User: The target is a DUF222 domain-containing protein from Nocardioidaceae.

Target sequence: MRFTEHEMTVAVAAVAQQAFETLPGFMRRKVGASTWAELPKMDRYRLLSASSKLLIPGLTALPERPTVGATPEFSADEYAEAAETALRERVDRAEPGAWDATSDRKRRKQVEAAAVTLRAAVEAMPHRQDPDALIVPDHL

Starting minibinder sequence: MSEELLEITVEYVVDLLLENGEDEEELEEVIESSDDEDEKRAAAIFLLLVRARRSGDREQFRAALRLMRYWHEKRRRQ

Modelled complex:
Amino acid sequence: MRFTEHEMTVAVAAVAQQAFETLPGFMRRKVGASTWAELPKMDRYRLLSASSKLLIPGLTALPERPTVGATPEFSADEYAEAAETALRERVDRAEPGAWDATSDRKRRKQVEAAAVTLRAAVEAMPHRQDPDALIVPDHL
Amino acid sequence: MSEELLEITVEYVVDLLLENGEDEEELEEVIESSDDEDEKRAAAIFLLLVRARRSGDREQFRAALRLMRYWHEKRRRQ
């Protein structure tokens, strides 16, 4: 799926915030930030950068969907396929053949968890208003 | 939540703690002397994460993450 830079920025920010605020309160207090908003701007930027590198391949692997006035909708199978594509690419880049060498049970658990995160990212995106507003983002 | 997203988030938080001069002795003191059982458990998990991060033992780091996720899920279901 070709998302705009704005759509991807909003999606990644929402998921990065969720990940940080899921951490135990004791850990967040030790770094002086109970909420995402309390993190210094530079720390939020660094987390967003790292999260983008992780999430963008999966978002890109989603099928193209022309949508007007709403967030694009994907099936559970479509999220799972995009998640597996991103996982396979990353795992195999580090060690060729490693994804297929992983047990079926472990792969399914990783794909399921990654698919949930991709869905959360897409659902956090702003509504699309015009199909002609689909602009290929300048990313990487 | 993807395990990878959780991992990069926790790695960053642990690295920030280490940059700020927090050390294992402070966490050990909390574990031994705190009256708050939840605080003791959080400190113990955090200590495991810090030790694994310092050693570069990725398998130990992921094991500590799974423990943190288990504990978080247990508390949420109460």

Reply: All the structures and outcomes discussed here are computed predictions, not laboratory measurements.

User: What does the first step, Phe46→Leu in the binder's third helix, do?

Reply: Phe46 lies against the target's Phe26, Met27 and Lys30. With leucine the design ranks higher, so the change is carried forward. Leu46 still touches Phe26 and Lys30, while Met27 now meets the binder's Val10 and Val13, and binder Glu19 forms a salt bridge with target Arg46. A smaller hydrophobic side chain may let the surfaces settle together more comfortably.

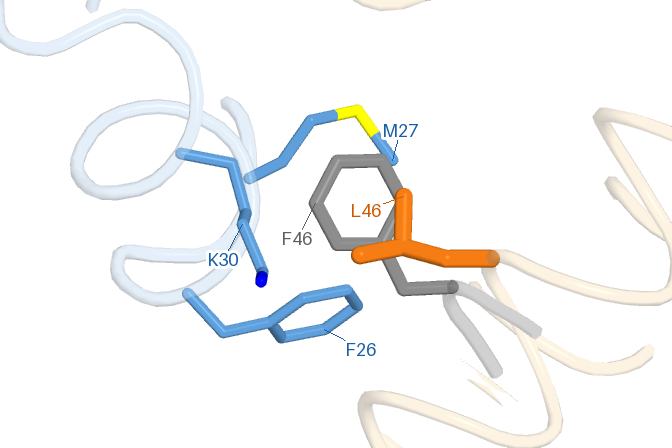
Phe46→Leu beside target Phe26, Met27 and Lys30, with the old side chain in gray, the new one in orange and target residues in blue. Dashes in these pictures mark polar contacts in a single prediction; the text goes by what most predictions agree on, which may be fewer bonds.

User: What about Tyr12→Asp, in the binder's first helix?

Reply: Tyr12 rests on the target's Asp43, Arg46 and Leu47. The modelled interaction gets weaker, and tyrosine stays. Of those partners, Asp12 keeps only Leu47. Losing the ring's broad surface probably hurts, as may placing a negative charge near the target's Asp43.

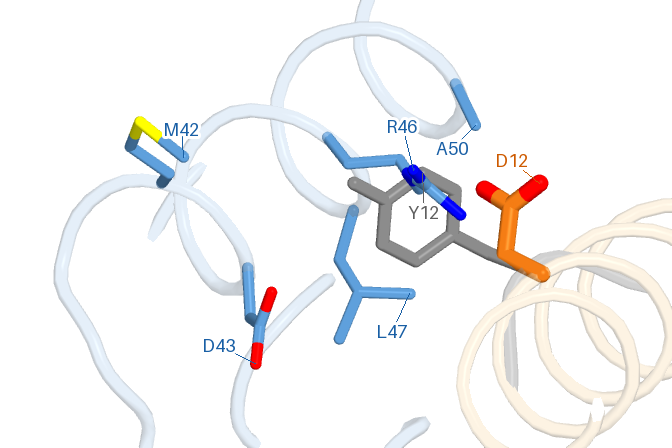
Tyr12→Asp with target Asp43, Arg46 and Leu47.

User: How does Glu22→Trp fare, in the loop after that helix?

Reply: Glu22 makes a salt bridge with the target's Lys30. This variant ranks lower than the best design so far and is dropped. Trp22 leans on Lys30 but cannot pair with its charge, and the bridge from binder Glu19 to target Arg46 also disappears. The ring seems a poor trade for those charge pairs.

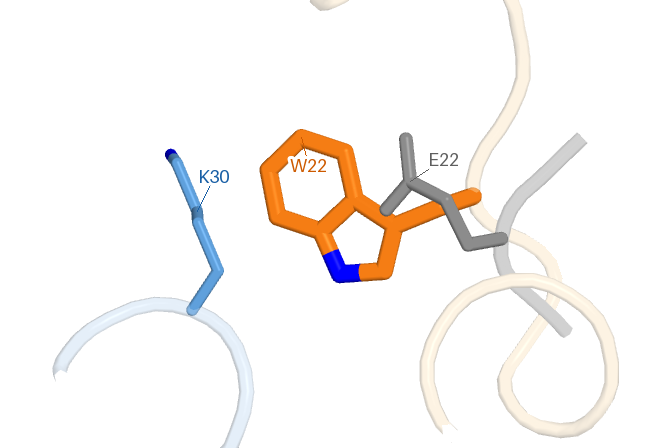
Glu22→Trp next to target Lys30.

User: And Val13→Ala, back in the first helix?

Reply: Val13 touches the target's Met27 and Val31. The ranking is about the same, so valine remains. Ala13 keeps Met27 and gives up Val31, while binder His72 gains a hydrogen bond to the backbone of target Thr22. Valine's extra bulk appears to matter little, or its loss is offset elsewhere.

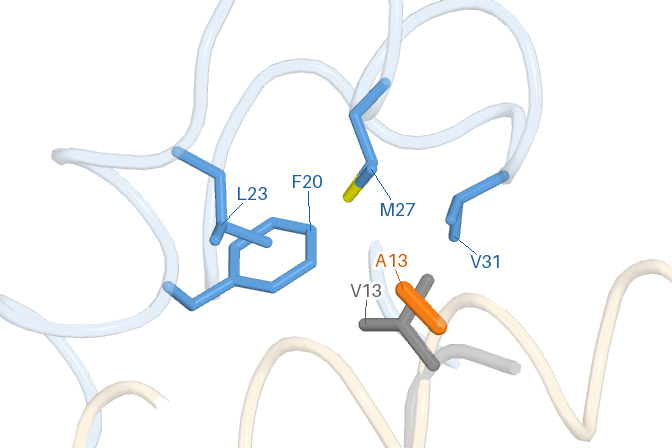
Val13→Ala among target Phe20, Leu23, Met27 and Val31.

User: What happens with Glu39→Asp in the third helix?

Reply: Glu39 has no lasting contact with the target. With aspartate the modelled interaction gets stronger, and this becomes the best design so far. Asp39 sits against target Phe26 and forms a salt bridge with target Arg29. The binder's Leu27 and Val30 also meet Phe26, although its first helix loses contacts with target Met27 and Arg46. The shorter side chain probably holds the same charge in a more useful place.

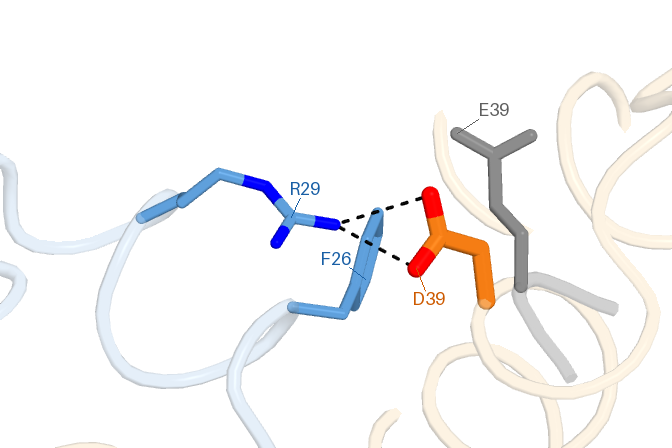
Glu39→Asp near target Phe26 and Arg29, with the old binder laid onto the new pose.

User: One turn along that helix, what does Ala43→Tyr do?

Reply: Ala43 lies against the target's Phe26. The design ranks lower, so alanine is kept. Tyr43 leaves Phe26 and only grazes target Lys30, and binder Leu27 loses Phe26 too. There is probably too little room for a large ring where the binder closes around that residue.

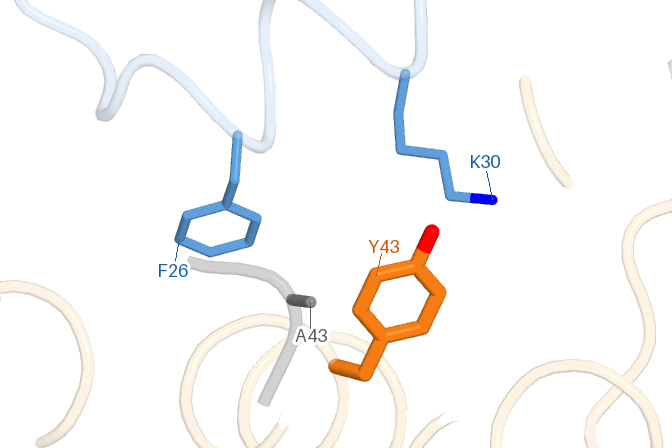
Ala43→Tyr with target Phe26 and Lys30.

User: What comes of Ile8→Trp in the first helix?

Reply: Ile8 rests on the target's Ala50 and Leu54. The modelled interaction gets much weaker, and the change is discarded. Trp8 touches the same residues, so its own contacts do not explain the drop. Nearby, binder Thr9 loses target Phe20 and binder Leu17 loses target Val31, which suggests that the bulky ring disturbs how the helix sits.

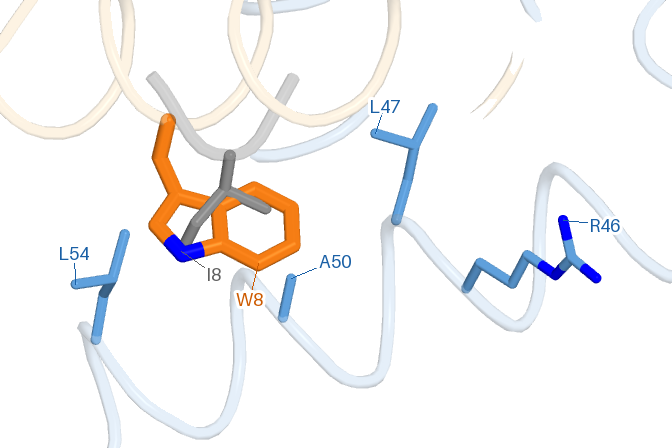
Ile8→Trp beside target Leu47, Ala50 and Leu54.

User: How does Tyr12→Phe compare with the best design so far?

Reply: At this step Tyr12 touches the target's Asp43, Arg46 and Leu47, with a hydrogen bond to Asp43. The phenylalanine version ranks far higher and is carried forward. Phe12 gives up the hydrogen bond and Arg46, keeps touching Asp43 and Leu47, and reaches target Phe20 and Leu39. Binder Glu19 also regains its salt bridge with Arg46. Without a hydroxyl that needs a polar partner, the ring can probably sink further into the hydrophobic patch.

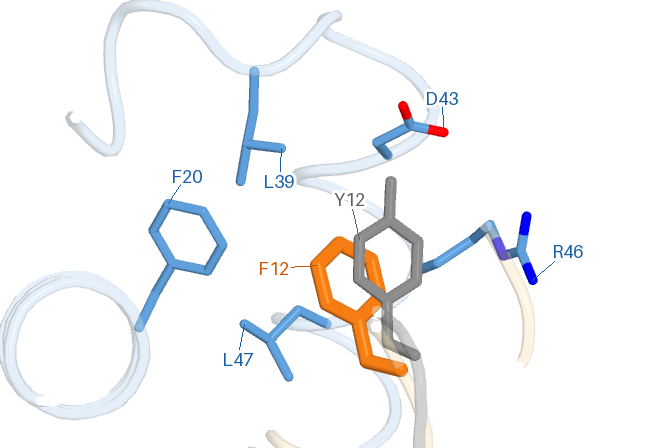
Tyr12→Phe among target Phe20, Leu39, Asp43, Arg46 and Leu47.

User: What about Thr9→Gly, on the same face of the helix?

Reply: Thr9 nestles against the target's Ala19, Phe20 and Leu23. Glycine makes the modelled interaction much weaker, so threonine stays. Gly9 only brushes Ala19 and Leu23 and no longer reaches Phe20. Removing the side chain likely leaves a gap, and glycine also tends to destabilize helices.

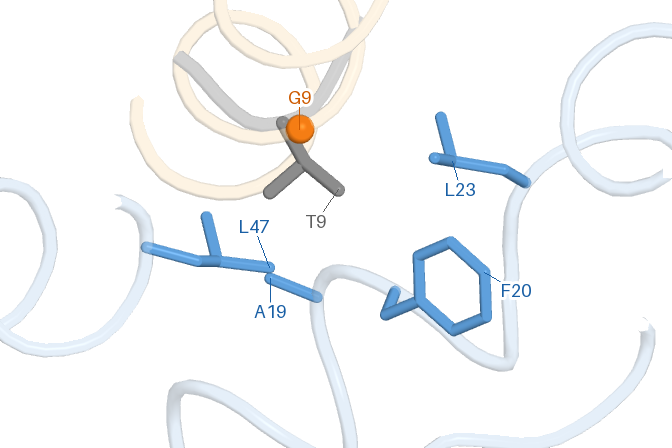
Thr9→Gly facing target Ala19, Phe20 and Leu23.

User: And Thr9→Trp?

Reply: The starting point is again threonine against target Ala19, Phe20 and Leu23. This design ranks far lower and is set aside. Trp9 keeps those partners, adds the target's Ala16, Trp36 and Leu47, and hydrogen bonds to the backbone of Ala16. However, binder Phe12 loses target Phe20. The large ring may crowd its neighbor out of a good fit, at a cost the added contacts do not repay.

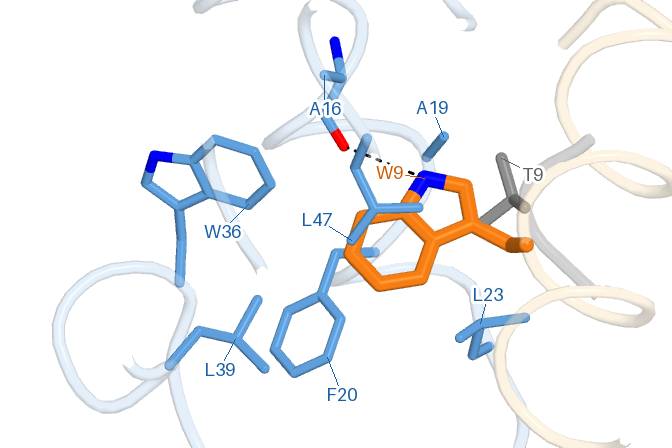
Thr9→Trp surrounded by target Ala16, Ala19, Phe20, Leu23, Trp36 and Leu47.

User: What does Leu5→Gln do, near the start of that helix?

Reply: Leu5 touches the target's Ala19 and Leu54. The modelled interaction is essentially unchanged, and leucine is retained. Gln5 keeps both partners, reaches target Val15 and hydrogen bonds to target Ser51. That bond may just offset the cost of partly burying a polar group.

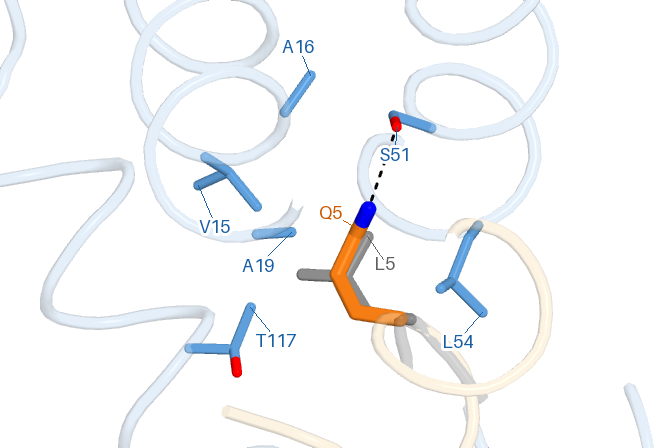
Leu5→Gln with target Val15, Ala19, Ser51 and Leu54.

User: How about Thr9→Val?

Reply: Thr9 still sits against target Ala19, Phe20 and Leu23. The two designs rank about level, so threonine remains. Val9 makes the same contacts, and none changes elsewhere. Valine has nearly threonine's shape without the hydroxyl, so alongside glycine and tryptophan it suggests that size and shape are what count here.

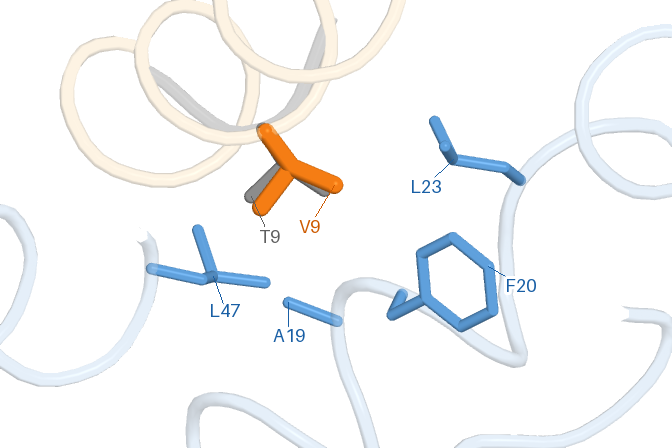
Thr9→Val beside target Ala19, Phe20 and Leu23.

User: In the binder's second helix, what is the effect of Glu26→Asn?

Reply: Glu26 forms a salt bridge with the target's Lys30. The ranking hardly moves, and glutamate stays. Asn26 loses the bridge and makes only glancing contact with the lysine. Binder Glu22 also pairs with Lys30, which may make this bridge dispensable.

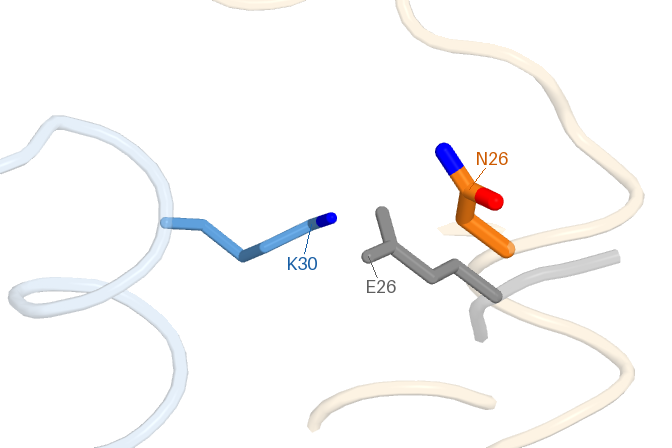
Glu26→Asn near target Lys30.

User: What about Ile45→Val in the third helix?

Reply: Ile45 presses on the target's Met27. With valine the design ranks lower, so isoleucine is kept. Val45 still touches Met27, but binder Ala42 loses that residue, binder Trp71 loses target Pro24, and binder Val13 trades target Val31 for Phe20. Isoleucine's extra carbon may help hold the surrounding hydrophobic surface snug.

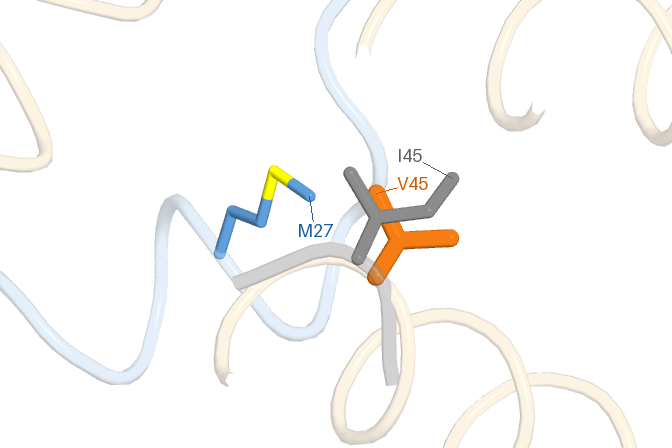
Ile45→Val next to target Met27.

User: What follows from Asp39→Phe?

Reply: Asp39 touches target Phe26 and pairs with target Arg29. The modelled interaction gets weaker, and aspartate stays. Phe39 finds no stable partner on the target, and the binder's Leu27 and Val30 come away from Phe26. Since glutamate also fails to engage here, the position seems to favor both a short reach and a negative charge.

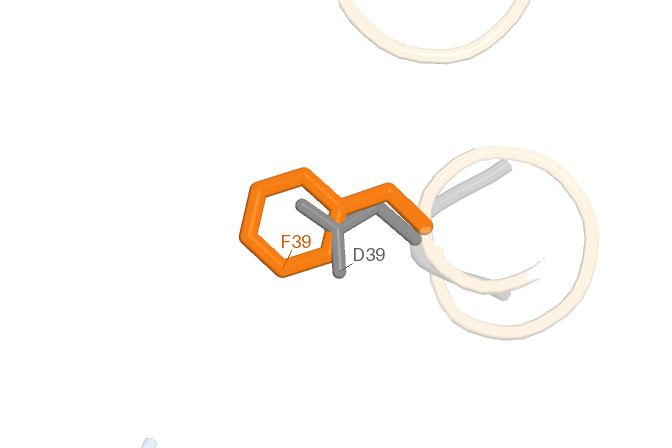
Asp39→Phe with the old binder laid onto the new pose and no target residue close enough to be drawn.

User: How does Leu5→Met fare?

Reply: Leu5 lies against target Ala19 and Leu54. Methionine ranks about equal and is not adopted. Met5 keeps Leu54 and exchanges Ala19 for the target's Val15, Ser51 and Leu55, while binder Glu4 picks up target Leu87 and Gln110. Together with glutamine, this suggests a site that accepts various medium-sized side chains.

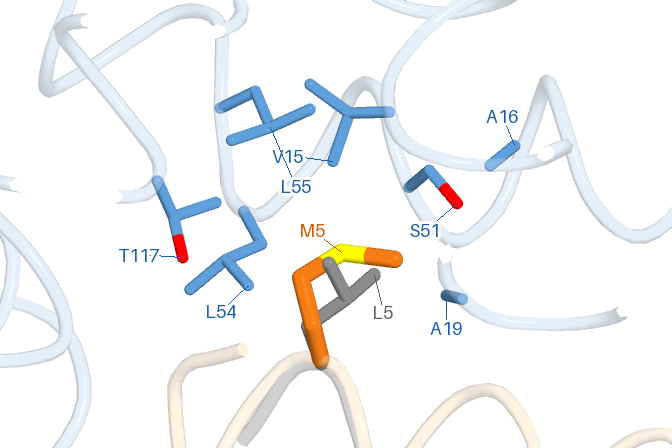
Leu5→Met among target Val15, Ala19, Ser51, Leu54 and Leu55.

User: And Ile8→Leu?

Reply: Ile8 covers the target's Ala50 and Leu54. The modelled interaction holds about steady, so isoleucine remains. Leu8 touches the same residues, with no contacts altered elsewhere. Unlike tryptophan, an aliphatic side chain of the same size apparently fits without disturbing the helix.

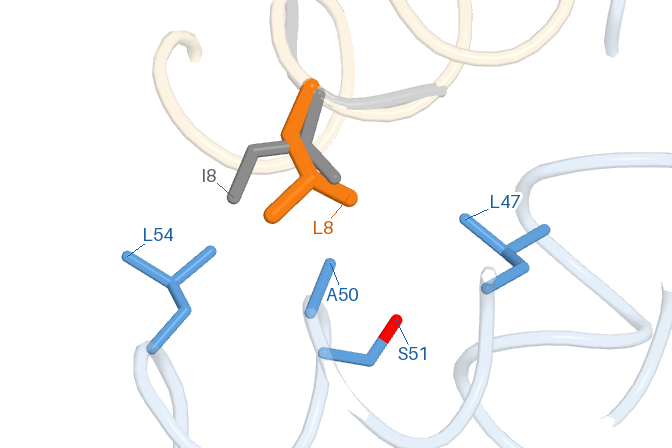
Ile8→Leu facing target Ala50 and Leu54.

User: What does Arg75→Lys do, in the binder's fourth helix?

Reply: Arg75 hydrogen bonds to the backbone of target Thr22 and rests on target Pro24. There is no real difference in rank, and arginine stays. Lys75 has no persistent contact with the target, so arginine's contacts probably contribute little.

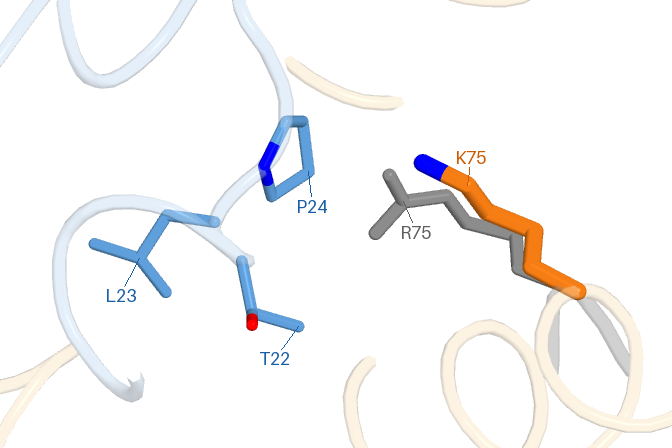
Arg75→Lys near target Thr22, Leu23 and Pro24.

User: What about Val13→Leu?

Reply: In the best design so far, Val13 touches target Val31. Leucine ranks much the same, so valine is kept. Leu13 retains Val31 and adds the target's Leu23 and Met27, while binder Leu46 loses target Phe26. With alanine also neutral earlier, this position appears to tolerate nonpolar side chains of different sizes.

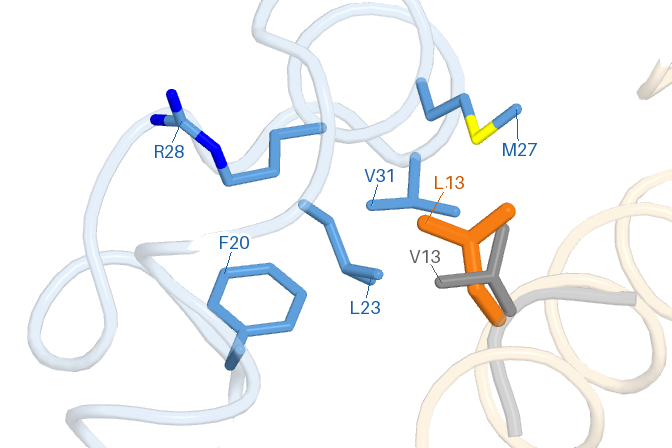
Val13→Leu with target Leu23, Met27 and Val31.

User: Which design is best overall?

Reply: It is the one carrying Phe46→Leu, Glu39→Asp and Tyr12→Phe. It ranks far higher than the starting design, and its interface is predicted with confidence.

Final sequence: MSEELLEITVEFVVDLLLENGEDEEELEEVIESSDDEDDKRAAAILLLLVRARRSGDREQFRAALRLMRYWHEKRRRQ

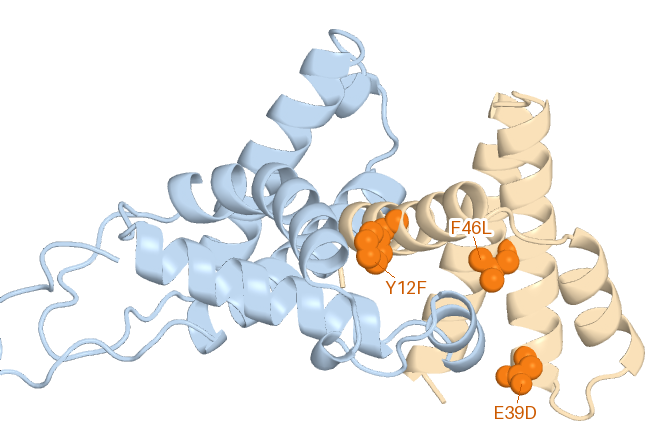
The whole final complex, with the target in pale blue, the binder in pale orange and the side chains that differ from the start as orange spheres.

User: What does this target want from a binder?

Reply: The predictions favor a first helix whose side chains closely fit the target's hydrophobic surface. Binder position 12 does best with phenylalanine, reaching target Phe20, Leu39 and Leu47. Position 9 suits a small branched residue, threonine or valine, against target Ala19, Phe20 and Leu23. Position 8 suits isoleucine or leucine against target Ala50 and Leu54.

Around the target's Phe26 and Met27, the predictions favor a third helix with alanine at 43, isoleucine at 45 and leucine at 46. They also favor acidic partners for the neighboring positive charges, with binder Asp39 meeting target Arg29 and binder Glu22 meeting target Lys30. Binder positions 5, 13, 26 and 75 tolerate the changes tried.

The changes to avoid, going by the predictions, are tryptophan at binder position 8 or 9, glycine at 9, aspartate at 12, tyrosine at 43, valine at 45, and aromatic rings in place of the acids at 22 and 39. A side chain that matches the available space and charge tends to serve the modelled interaction better than one that simply touches more of the target.